The target is a DUF4329 domain-containing protein from Hyphomicrobiales.

Target sequence: MKYAHKLLLYFYSSIVLGLSSCEANETQYSPKADDVSVLAKLVLEQVQASAIKENIEYCGYITQDPRGDLKIVGPAKGTTFDCRTPLVYAPDKIVASFHDHGALDPRVLTEMPSTTDFDAVQVDRADAYIGTPGGRLWHVDWKKQIARIICGPENCLLKQSPLSPETHEELPPKLSRTDVEAIEKRSNKSNRR

Starting minibinder: MSKVIKKLKKKFEEFEKKGSKGSYKEMKKFLLNYIKENKLNKDDAKTAKYLFKQYYIYPLRRR

Predicted complex (target, then binder):
């Protein structure tokens, strides 16, 4: 049994001592979405200024170890347009990915997830959290193929300055993969390989 | 990174450079043979499969 200790565990783990543990079952590897999103926001906040300054994507994973503890793997430093996530080592499991979209760049749809972001979450079989230089934090649901703004553009991530009108344009709070496909085609701003 | 994973990563990088990220079947067969021939333990085998995702099932993420 991998994690048997729900909460208790929590509780005290410290009881640690005694504890050491458990090897859990997979049903107890379902961390709350709130806890995962908090860590994703934390790491994206940490890299936002550098990502904007250099126009660089940072990326990584949030993983869960056999004890149920969430960890940040990364952030890895990518390029202007892409980022290869770091390797995750078993027995840790991928729970979510994160990356940012660097700085505002007219060559791409900076302020929203791309269709390739929707592909990535399907391959990982894990949701993604995406930060944008306009200050938005997006969540991408890998099963439903839906992206939602979790916070921003105000009171969320650091915003690039000066902003262009495009970074303040009203974006729908929810975009399906099909919505993003249509926007990419209308704008002719797709970076598919 | 363990030596067997590091060696596998170099091989995947070679395929990526040559544009031989070709058929999924070929790369998966290579991976499975690698796990068997190098007698990777459970965790190293799982880690190798994570690495395969990063290089050959999933194209590099682009914004």
């Amino acid at each position: 049994m991998k994690y048997a200790h729900k909460l208790l565990l929590y509780f005290y783990s410290s009881i640690v001592l005694g504890l050491s543990s458990c090897e859990a079952n997979e049903t107890q590897y379902s961390p709350k979405a709130d806890d995962v999103s908090v860590l994703a926001k934390l790491v994206l906040e940490q890299v936002q200024a550098s990502a904007i300054k250099e126009n660089i994507e940072y990326c990584g994973y949030i993983t869960q170890d056999p004890r149920g503890d969430l960890k940040i793997v990364g952030p890895a430093k990518g390029t202007t347009f892409d980022c290869r996530t770091p390797l995750v080592y078993a027995p840790d499991k991928i729970v979510a990915s994160f990356h940012d979209h660097g700085a505002l760049d007219p060559r791409v749809l900076t302020e929203m997830p791309s269709t390739t972001d929707f592909d990535a979450v399907q391959v990982d079989r894990a949701d993604a959290y995406i930060g944008t230089p306009g200050g938005r934090l997006w969540h991408v649901d890998w099963k439903k193929q839906i992206a939602r703004i979790i916070c921003g553009p105000e009171n969320c991530l650091l915003k690039q300055s000066p902003l262009s009108p495009e970074t303040h344009e009203e974006l729908p709070p929810k975009l399906s993969r099909t919505d993003v496909e249509a926007i990419e085609k209308r704008s002719n701003k797709s970076n598919r390989r | 990174m363990s030596k067997v994973i590091k060696k596998l990563k170099k091989k995947f990088e070679e395929f990526e450079k040559k544009g031989s990220k070709g058929s999924y079947k070929e790369m998966k067969k290579f991976l499975l043979n690698y796990i068997k021939e190098n007698k990777l333990n459970k965790d190293d085998a799982k880690t190798a499969k994570y690495l395969f995702k990063q290089y050959y099932i999933y194209p590099l993420r682009r914004r």

Every structure here, and every gain, loss or tie in binding, is computed rather than measured.

## Step 1: Tyr50Ile

The binder bearing Tyr50Ile is predicted to hold the target less well than the starting design, our template. Tyr50, in the binder's third helix, rests against target Val88 and Ile94 and hydrogen-bonds to the backbone of target Asp92. Isoleucine only grazes this patch, probably because it is too short, and it has no hydroxyl to make the bond. The template stays.

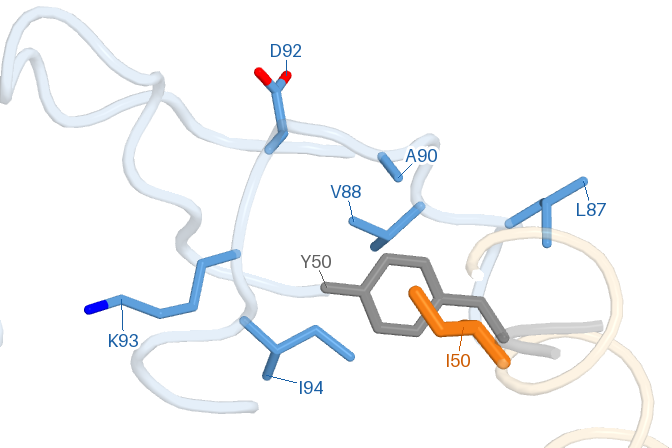
Tyr50Ile near target Val88, Asp92 and Ile94, with the old side chain gray, the new one orange and target residues blue. In every panel, a dashed line is a polar contact in that particular model; the text counts only contacts that most of the models share.

## Step 2: Arg63Tyr

The predicted consequence of Arg63Tyr is weakened binding. The binder's terminal arginine forms salt bridges with target Glu57 and Asp105, along with several hydrogen bonds. Tyrosine merely brushes target Asp82, and the binder shifts. A neutral ring apparently cannot replace a positive charge among these acidic groups, and the change is dropped.

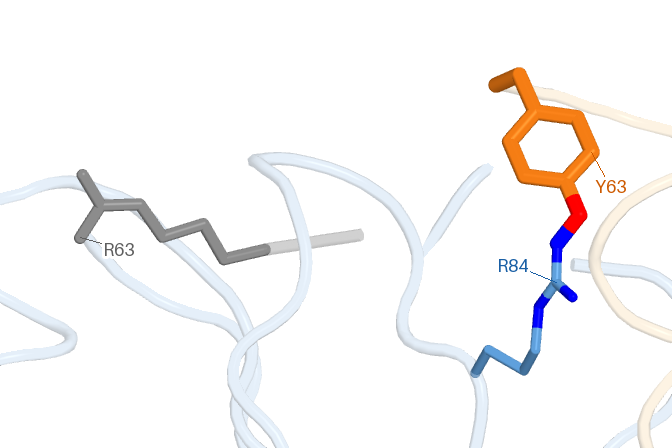
Arg63Tyr near target Arg84, with the old binder laid onto the new pose.

## Step 3: Thr47Trp

The Thr47Trp variant will presumably bind far more weakly than the template. Thr47, in the third helix, fits against target Leu87 and Tyr89 and hydrogen-bonds to the backbone of target Ala90. Tryptophan keeps only the Tyr89 contact, and binder Asp43 and Lys46 lose their hold on Ala90. The large ring likely pushes this end of the helix away, so threonine stays.

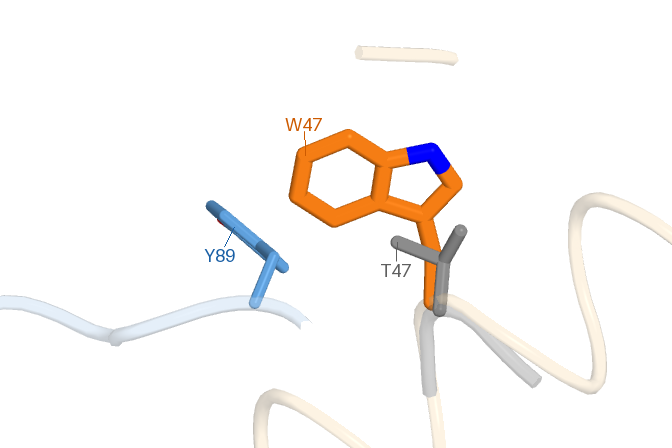
Thr47Trp beside target Tyr89, with the old binder laid onto the new pose.

## Step 4: Tyr55Phe

Following Tyr55Phe, the modelled complex is more stable. Both rings lie against target Arg84, so the hydroxyl seems dispensable here. Elsewhere, binder Leu60 gains a contact with target Asp119, and binder Tyr58 now sits by target Asp82 instead of Ala120 and Val123. The benefit may come from such rearrangement. This variant becomes the template.

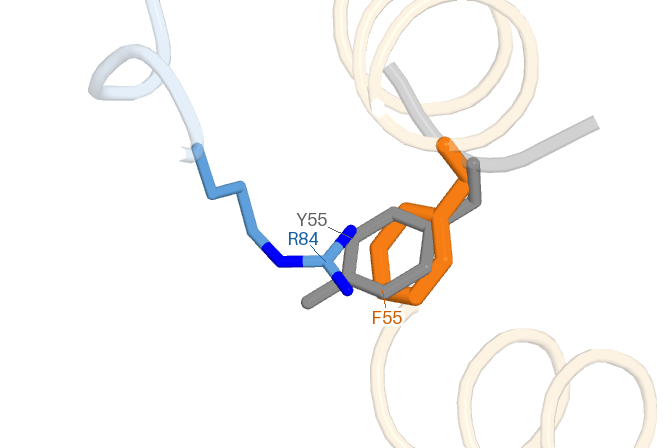
Tyr55Phe beside target Arg84.

## Step 5: Leu51Met, Tyr58His and Arg61Phe

With Leu51Met, Tyr58His and Arg61Phe together, binding drops, according to the model. Methionine keeps leucine's contact with target Leu87. Tyr58 had rested along target Asp82, Cys83 and Arg84, hydrogen-bonding to Asp82, whereas histidine turns toward target Ala120, Val123 and Asp124. Phe61 gains packing around target His99 but gives up arginine's salt bridge to Asp124. Either lost interaction could matter, and this step cannot separate them. None of the changes is kept.

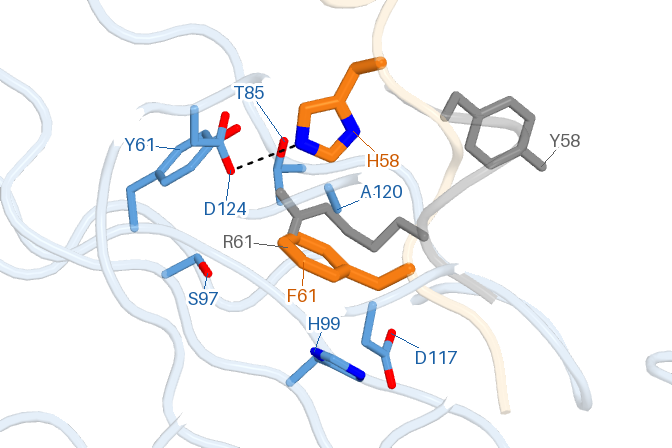
Arg61Phe and Tyr58His among target Thr85, His99, Ala120 and Asp124.

## Step 6: Tyr50Ile

Owing to Tyr50Ile, now made on the Phe55 template, the predicted complex weakens greatly. Isoleucine settles against target Leu87 and Val88, but tyrosine's contact with target Ile94 and its hydrogen bond to the Asp92 backbone are gone. The same change has now cost binding in two backgrounds, suggesting that hydrophobic contact alone is not enough here. Tyr50 stays.

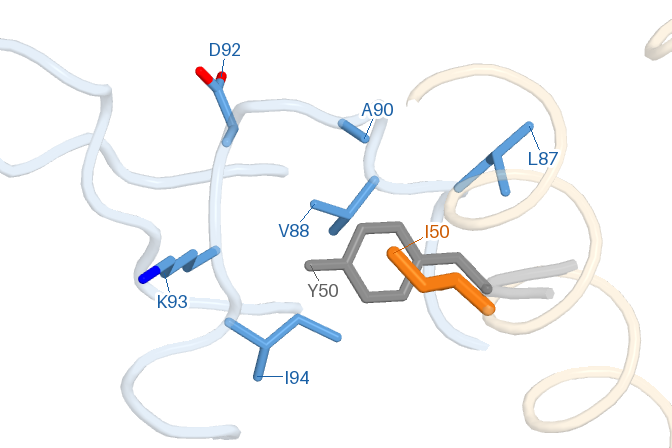
Tyr50Ile among target Leu87, Val88, Asp92 and Ile94.

## Step 7: Met1Val, Leu51Phe and Phe55Leu

The binder bearing Met1Val, Leu51Phe and Phe55Leu is expected to bind far worse than the template. Val1 and Phe51 keep their predecessors' contacts with target Tyr89 and Leu87, respectively. Leu55 hardly reaches target Arg84, and binder Thr47 loses Leu87. Removing a flat ring from beside the arginine is a plausible cause, though crowding by Phe51 could contribute. All three are discarded.

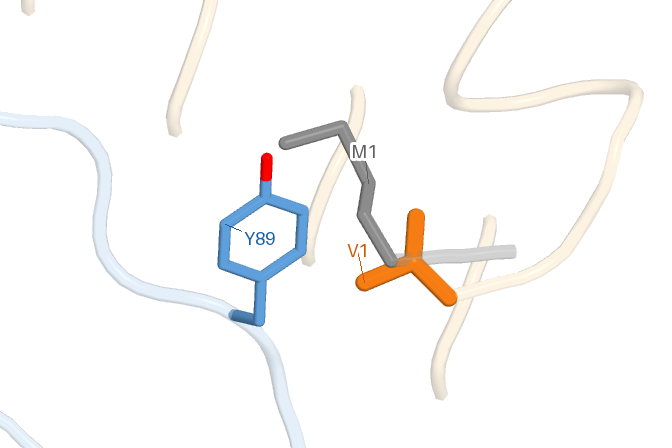
Met1Val beside target Tyr89, with the old binder laid onto the new pose.

## Step 8: Arg61Trp

The computed consequence of Arg61Trp is greatly weakened binding. Tryptophan lies against target Thr85, Ser97, His99 and Ala120, much as phenylalanine did. However, it loses arginine's salt bridge to target Asp124 and the backbone hydrogen bond to target Cys83. Extra packing seems a poor exchange for these polar interactions, and arginine stays.

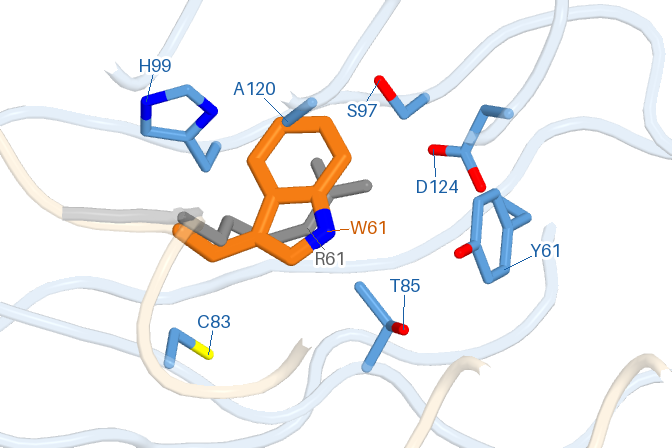
Arg61Trp among target Cys83, Thr85, His99, Ala120 and Asp124.

## Step 9: Tyr56Phe

The Tyr56Phe variant will presumably bind much more weakly than the template. Tyr56 leans on Val123 in a target helix, while phenylalanine makes no lasting contact. Binder Gln54 also loses hydrogen bonds to target Tyr61 and Thr85. No bond from the Tyr56 hydroxyl to the target is seen, so the contacts only partly explain the size of the loss. Tyrosine stays: a swap that suits position 55 need not suit its neighbour.

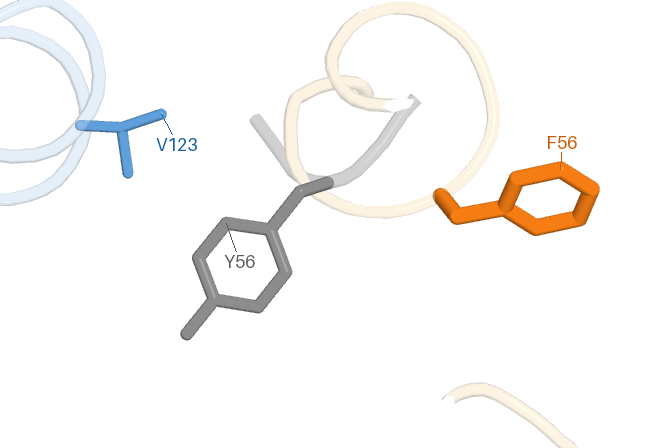
Tyr56Phe near target Val123.

## Step 10: Phe55Gln, Tyr58Phe and Pro59His

Following Phe55Gln, Tyr58Phe and Pro59His, the modelled complex is far less stable. Gln55 replaces ring packing on target Arg84 with a hydrogen bond. Phe58 stays along target residues 82 to 84 but cannot hydrogen-bond to Asp82. His59 just brushes target Arg193, where proline had no steady partner. Farther away, binder Met1, Asp43 and Lys46 let go of target Tyr89 and Ala90. No single change can be blamed, and the template stands.

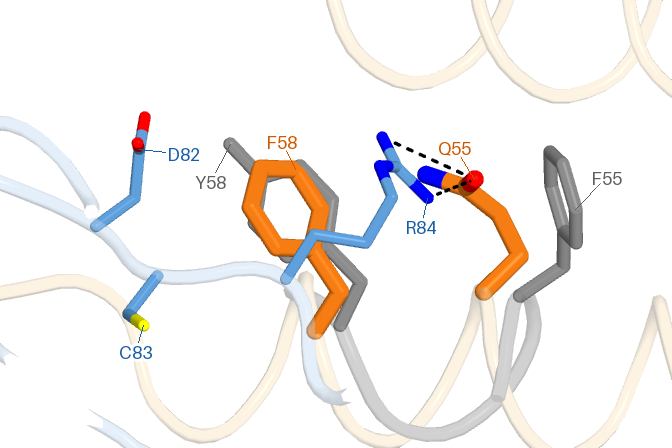
Tyr58Phe and Phe55Gln beside target Asp82, Cys83 and Arg84.

## Step 11: Tyr58His

With Tyr58His alone, binding drops, according to the model. As in step 5, histidine leaves target Asp82, Cys83 and Arg84, instead touching target Ala120 and hydrogen-bonding to Asp124. Binder Gln54 also loses its hold on target Tyr61. The longer tyrosine appears better suited to gripping the target's loop, and this change may account for some of the loss in step 5. Tyr58 stays.

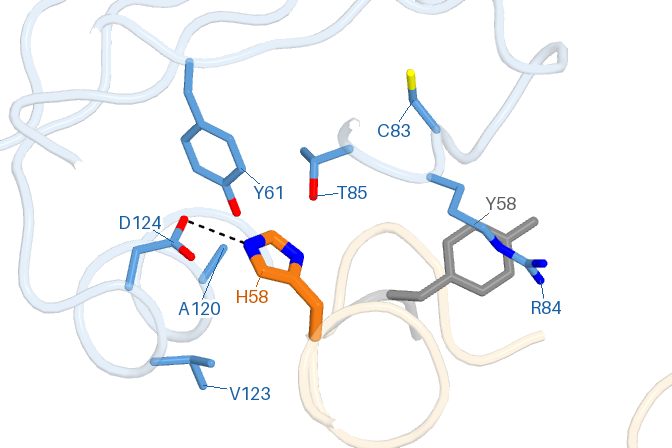
Tyr58His among target Cys83, Arg84, Ala120 and Asp124.

## Step 12: Glu16Ile, Thr47Ile and Arg62Lys

Owing to Glu16Ile, Thr47Ile and Arg62Lys, the predicted complex weakens sharply. The variant cannot be placed reliably, so its new contacts are unknown. In the template, Glu16 in the binder's first helix pairs with target Arg84, Thr47 bonds to the target Ala90 backbone, and Arg62 pairs with target Asp82. Isoleucine can supply neither of the first two interactions, and lysine keeps the charge but offers fewer hydrogen bonds. Their separate effects are unknown, and all are dropped.

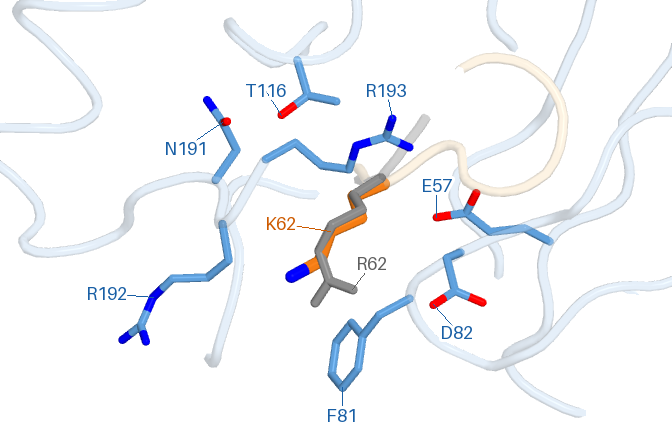
Arg62Lys with target Phe81, Asp82, Thr116 and Arg193.

## Step 13: Pro59Tyr

The binder bearing Pro59Tyr is predicted to hold the target better than the template. Neither residue has a steady target contact, so the effect is probably indirect. Proline lacks the backbone NH that a helix needs, and replacing it may let the end of the third helix settle differently. The binder does shift: its Lys53 bonds to the target Val123 backbone, and its Gln54 trades bonds to target Tyr61 and Thr85 for contacts with Pro86 and Leu87. This becomes the template.

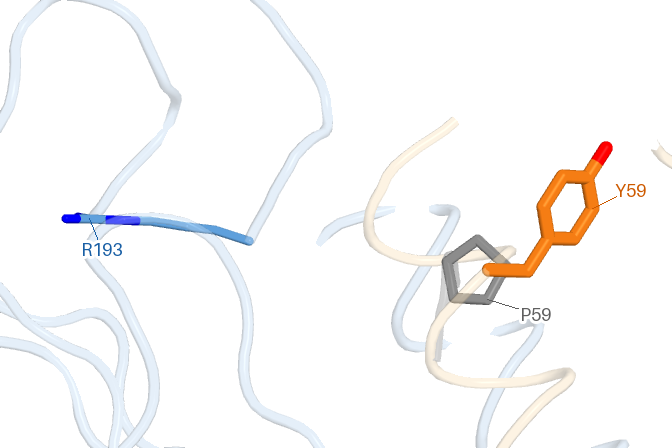
Pro59Tyr near target Arg193.

## Step 14: Lys9Tyr

The predicted consequence of Lys9Tyr is roughly preserved binding. Lys9, in the first helix, has no steady partner on the target, and tyrosine only skims target Arg84. So light a touch probably adds little, and the template is unchanged.

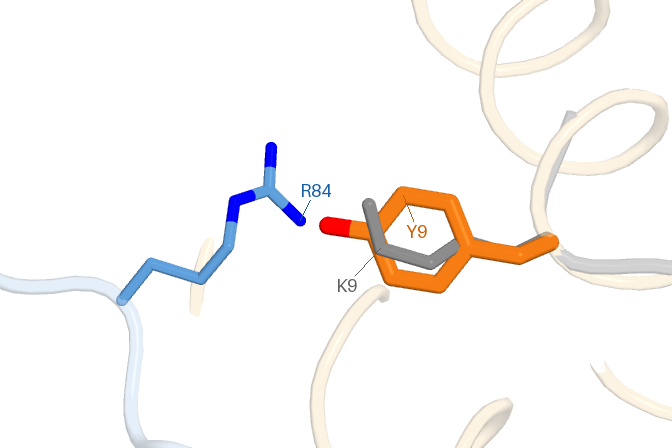
Lys9Tyr near target Arg84.

## Step 15: Ile57Val

The Ile57Val variant will presumably bind far more weakly than the template. Binder Ile57 spans Ala120 and Val123 on the target helix, while valine, one carbon smaller, reaches only Val123. Binder Asp43 and Thr47 also lose contacts farther along the interface. Isoleucine may fill a space that helps seat the whole helix, and it is retained.

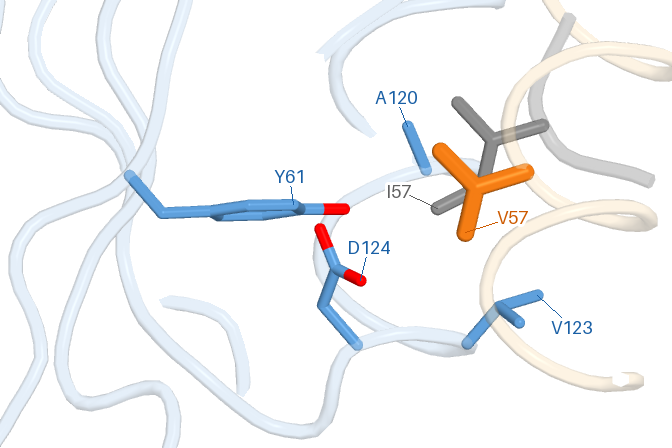
Ile57Val beside target Ala120, Val123 and Asp124.

## Step 16: Lys9Tyr, Asp43Ile and Leu51Met

Following Lys9Tyr, Asp43Ile and Leu51Met, the modelled complex is more stable. Tyr9 again skims target Arg84, and Met51 keeps the contact with target Leu87. Ile43 touches target Ala90 but not Pro91, whereas aspartate touched both, though a nonpolar side chain may suit this surface better. Binder Gln54 gains hydrogen bonds to target Thr85 and the Val88 backbone. Tyr9 alone was about neutral, which hints at the other changes or the combination, but none can be singled out. All three enter the template.

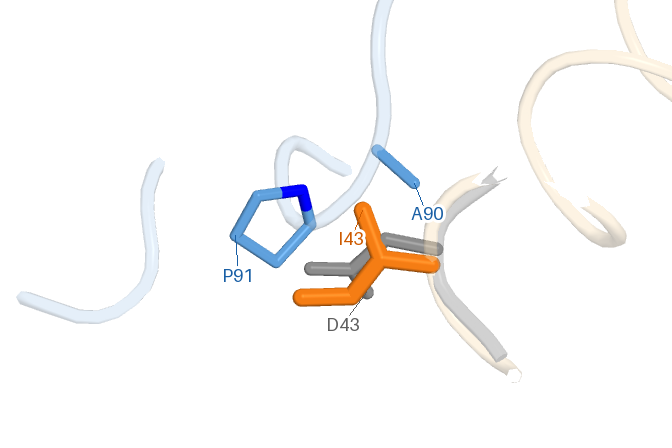
Asp43Ile beside target Ala90 and Pro91.

## Step 17: Lys46Phe, Tyr58Glu and Arg61Asn

With Lys46Phe, Tyr58Glu and Arg61Asn, binding drops steeply, according to the model, and no trustworthy placement emerges. In the template, Lys46 rests on target Ala90, Tyr58 bonds to target Asp82, and Arg61 now forms salt bridges with target Glu57 and Asp117. Putting a negative charge near Asp82 while removing a positive one could well be costly, though the three effects cannot be separated. The template stands.

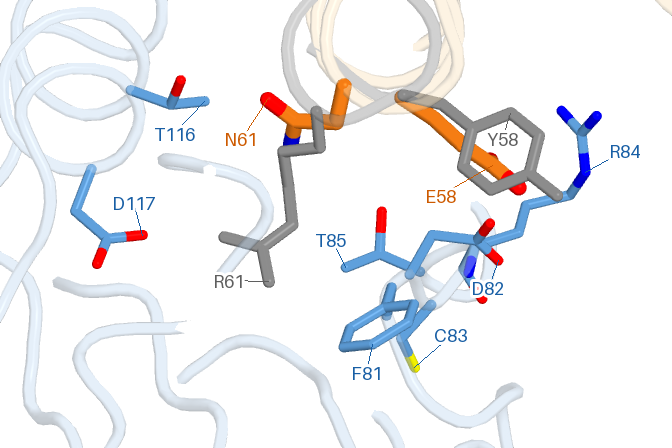
Arg61Asn and Tyr58Glu near target Asp82, Arg84, Thr116 and Asp117, with the variant laid onto the earlier design's pose.

## What the predictions favor

The best design is the one from step 16, carrying Lys9Tyr, Asp43Ile, Leu51Met, Tyr55Phe and Pro59Tyr. It has a confidently modelled interface and is predicted to bind far better than the start.

Final sequence: MSKVIKKLYKKFEEFEKKGSKGSYKEMKKFLLNYIKENKLNKIDAKTAKYMFKQFYIYYLRRR

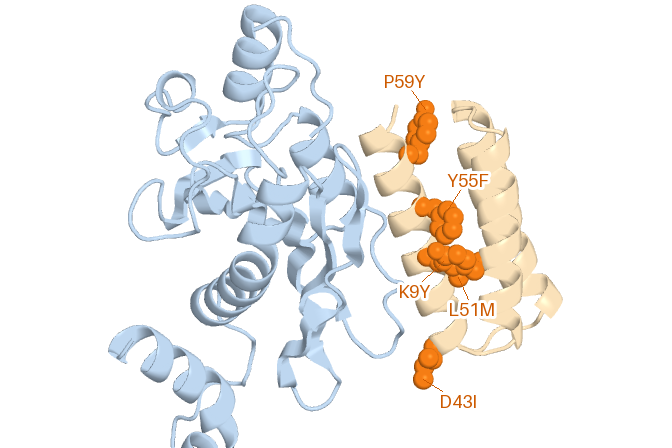
The final complex, with the target pale blue, the binder pale orange and side chains that differ from the start as orange spheres.

The predictions favor a third helix that grips both the target's loop from Asp82 to Asp92 and its helix around Ala120 and Val123. Along the loop, the binder does best with a small hydrogen-bonding threonine at 47 and tyrosines at 50 and 58, which combine packing with a hydrogen bond. Binder Gln54 adds bonds to the loop's backbone, though it was never varied. Phenylalanine is favored at 55, although its contact with target Arg84 is not listed in the final model. Against the target helix, the binder needs Tyr56 and the full bulk of Ile57.

Near the binder's C-terminus, the predictions favor arginines at 61 and 63 facing acidic target residues, although their partners vary between models, and tyrosine over proline at 59. Ile43 and Met51 are supported only as part of a combination. The changes to avoid are bulk at 47, smaller side chains at 50, 57 or 58, loss of the hydroxyl at 56, and aromatic rings in place of Arg61 or Arg63.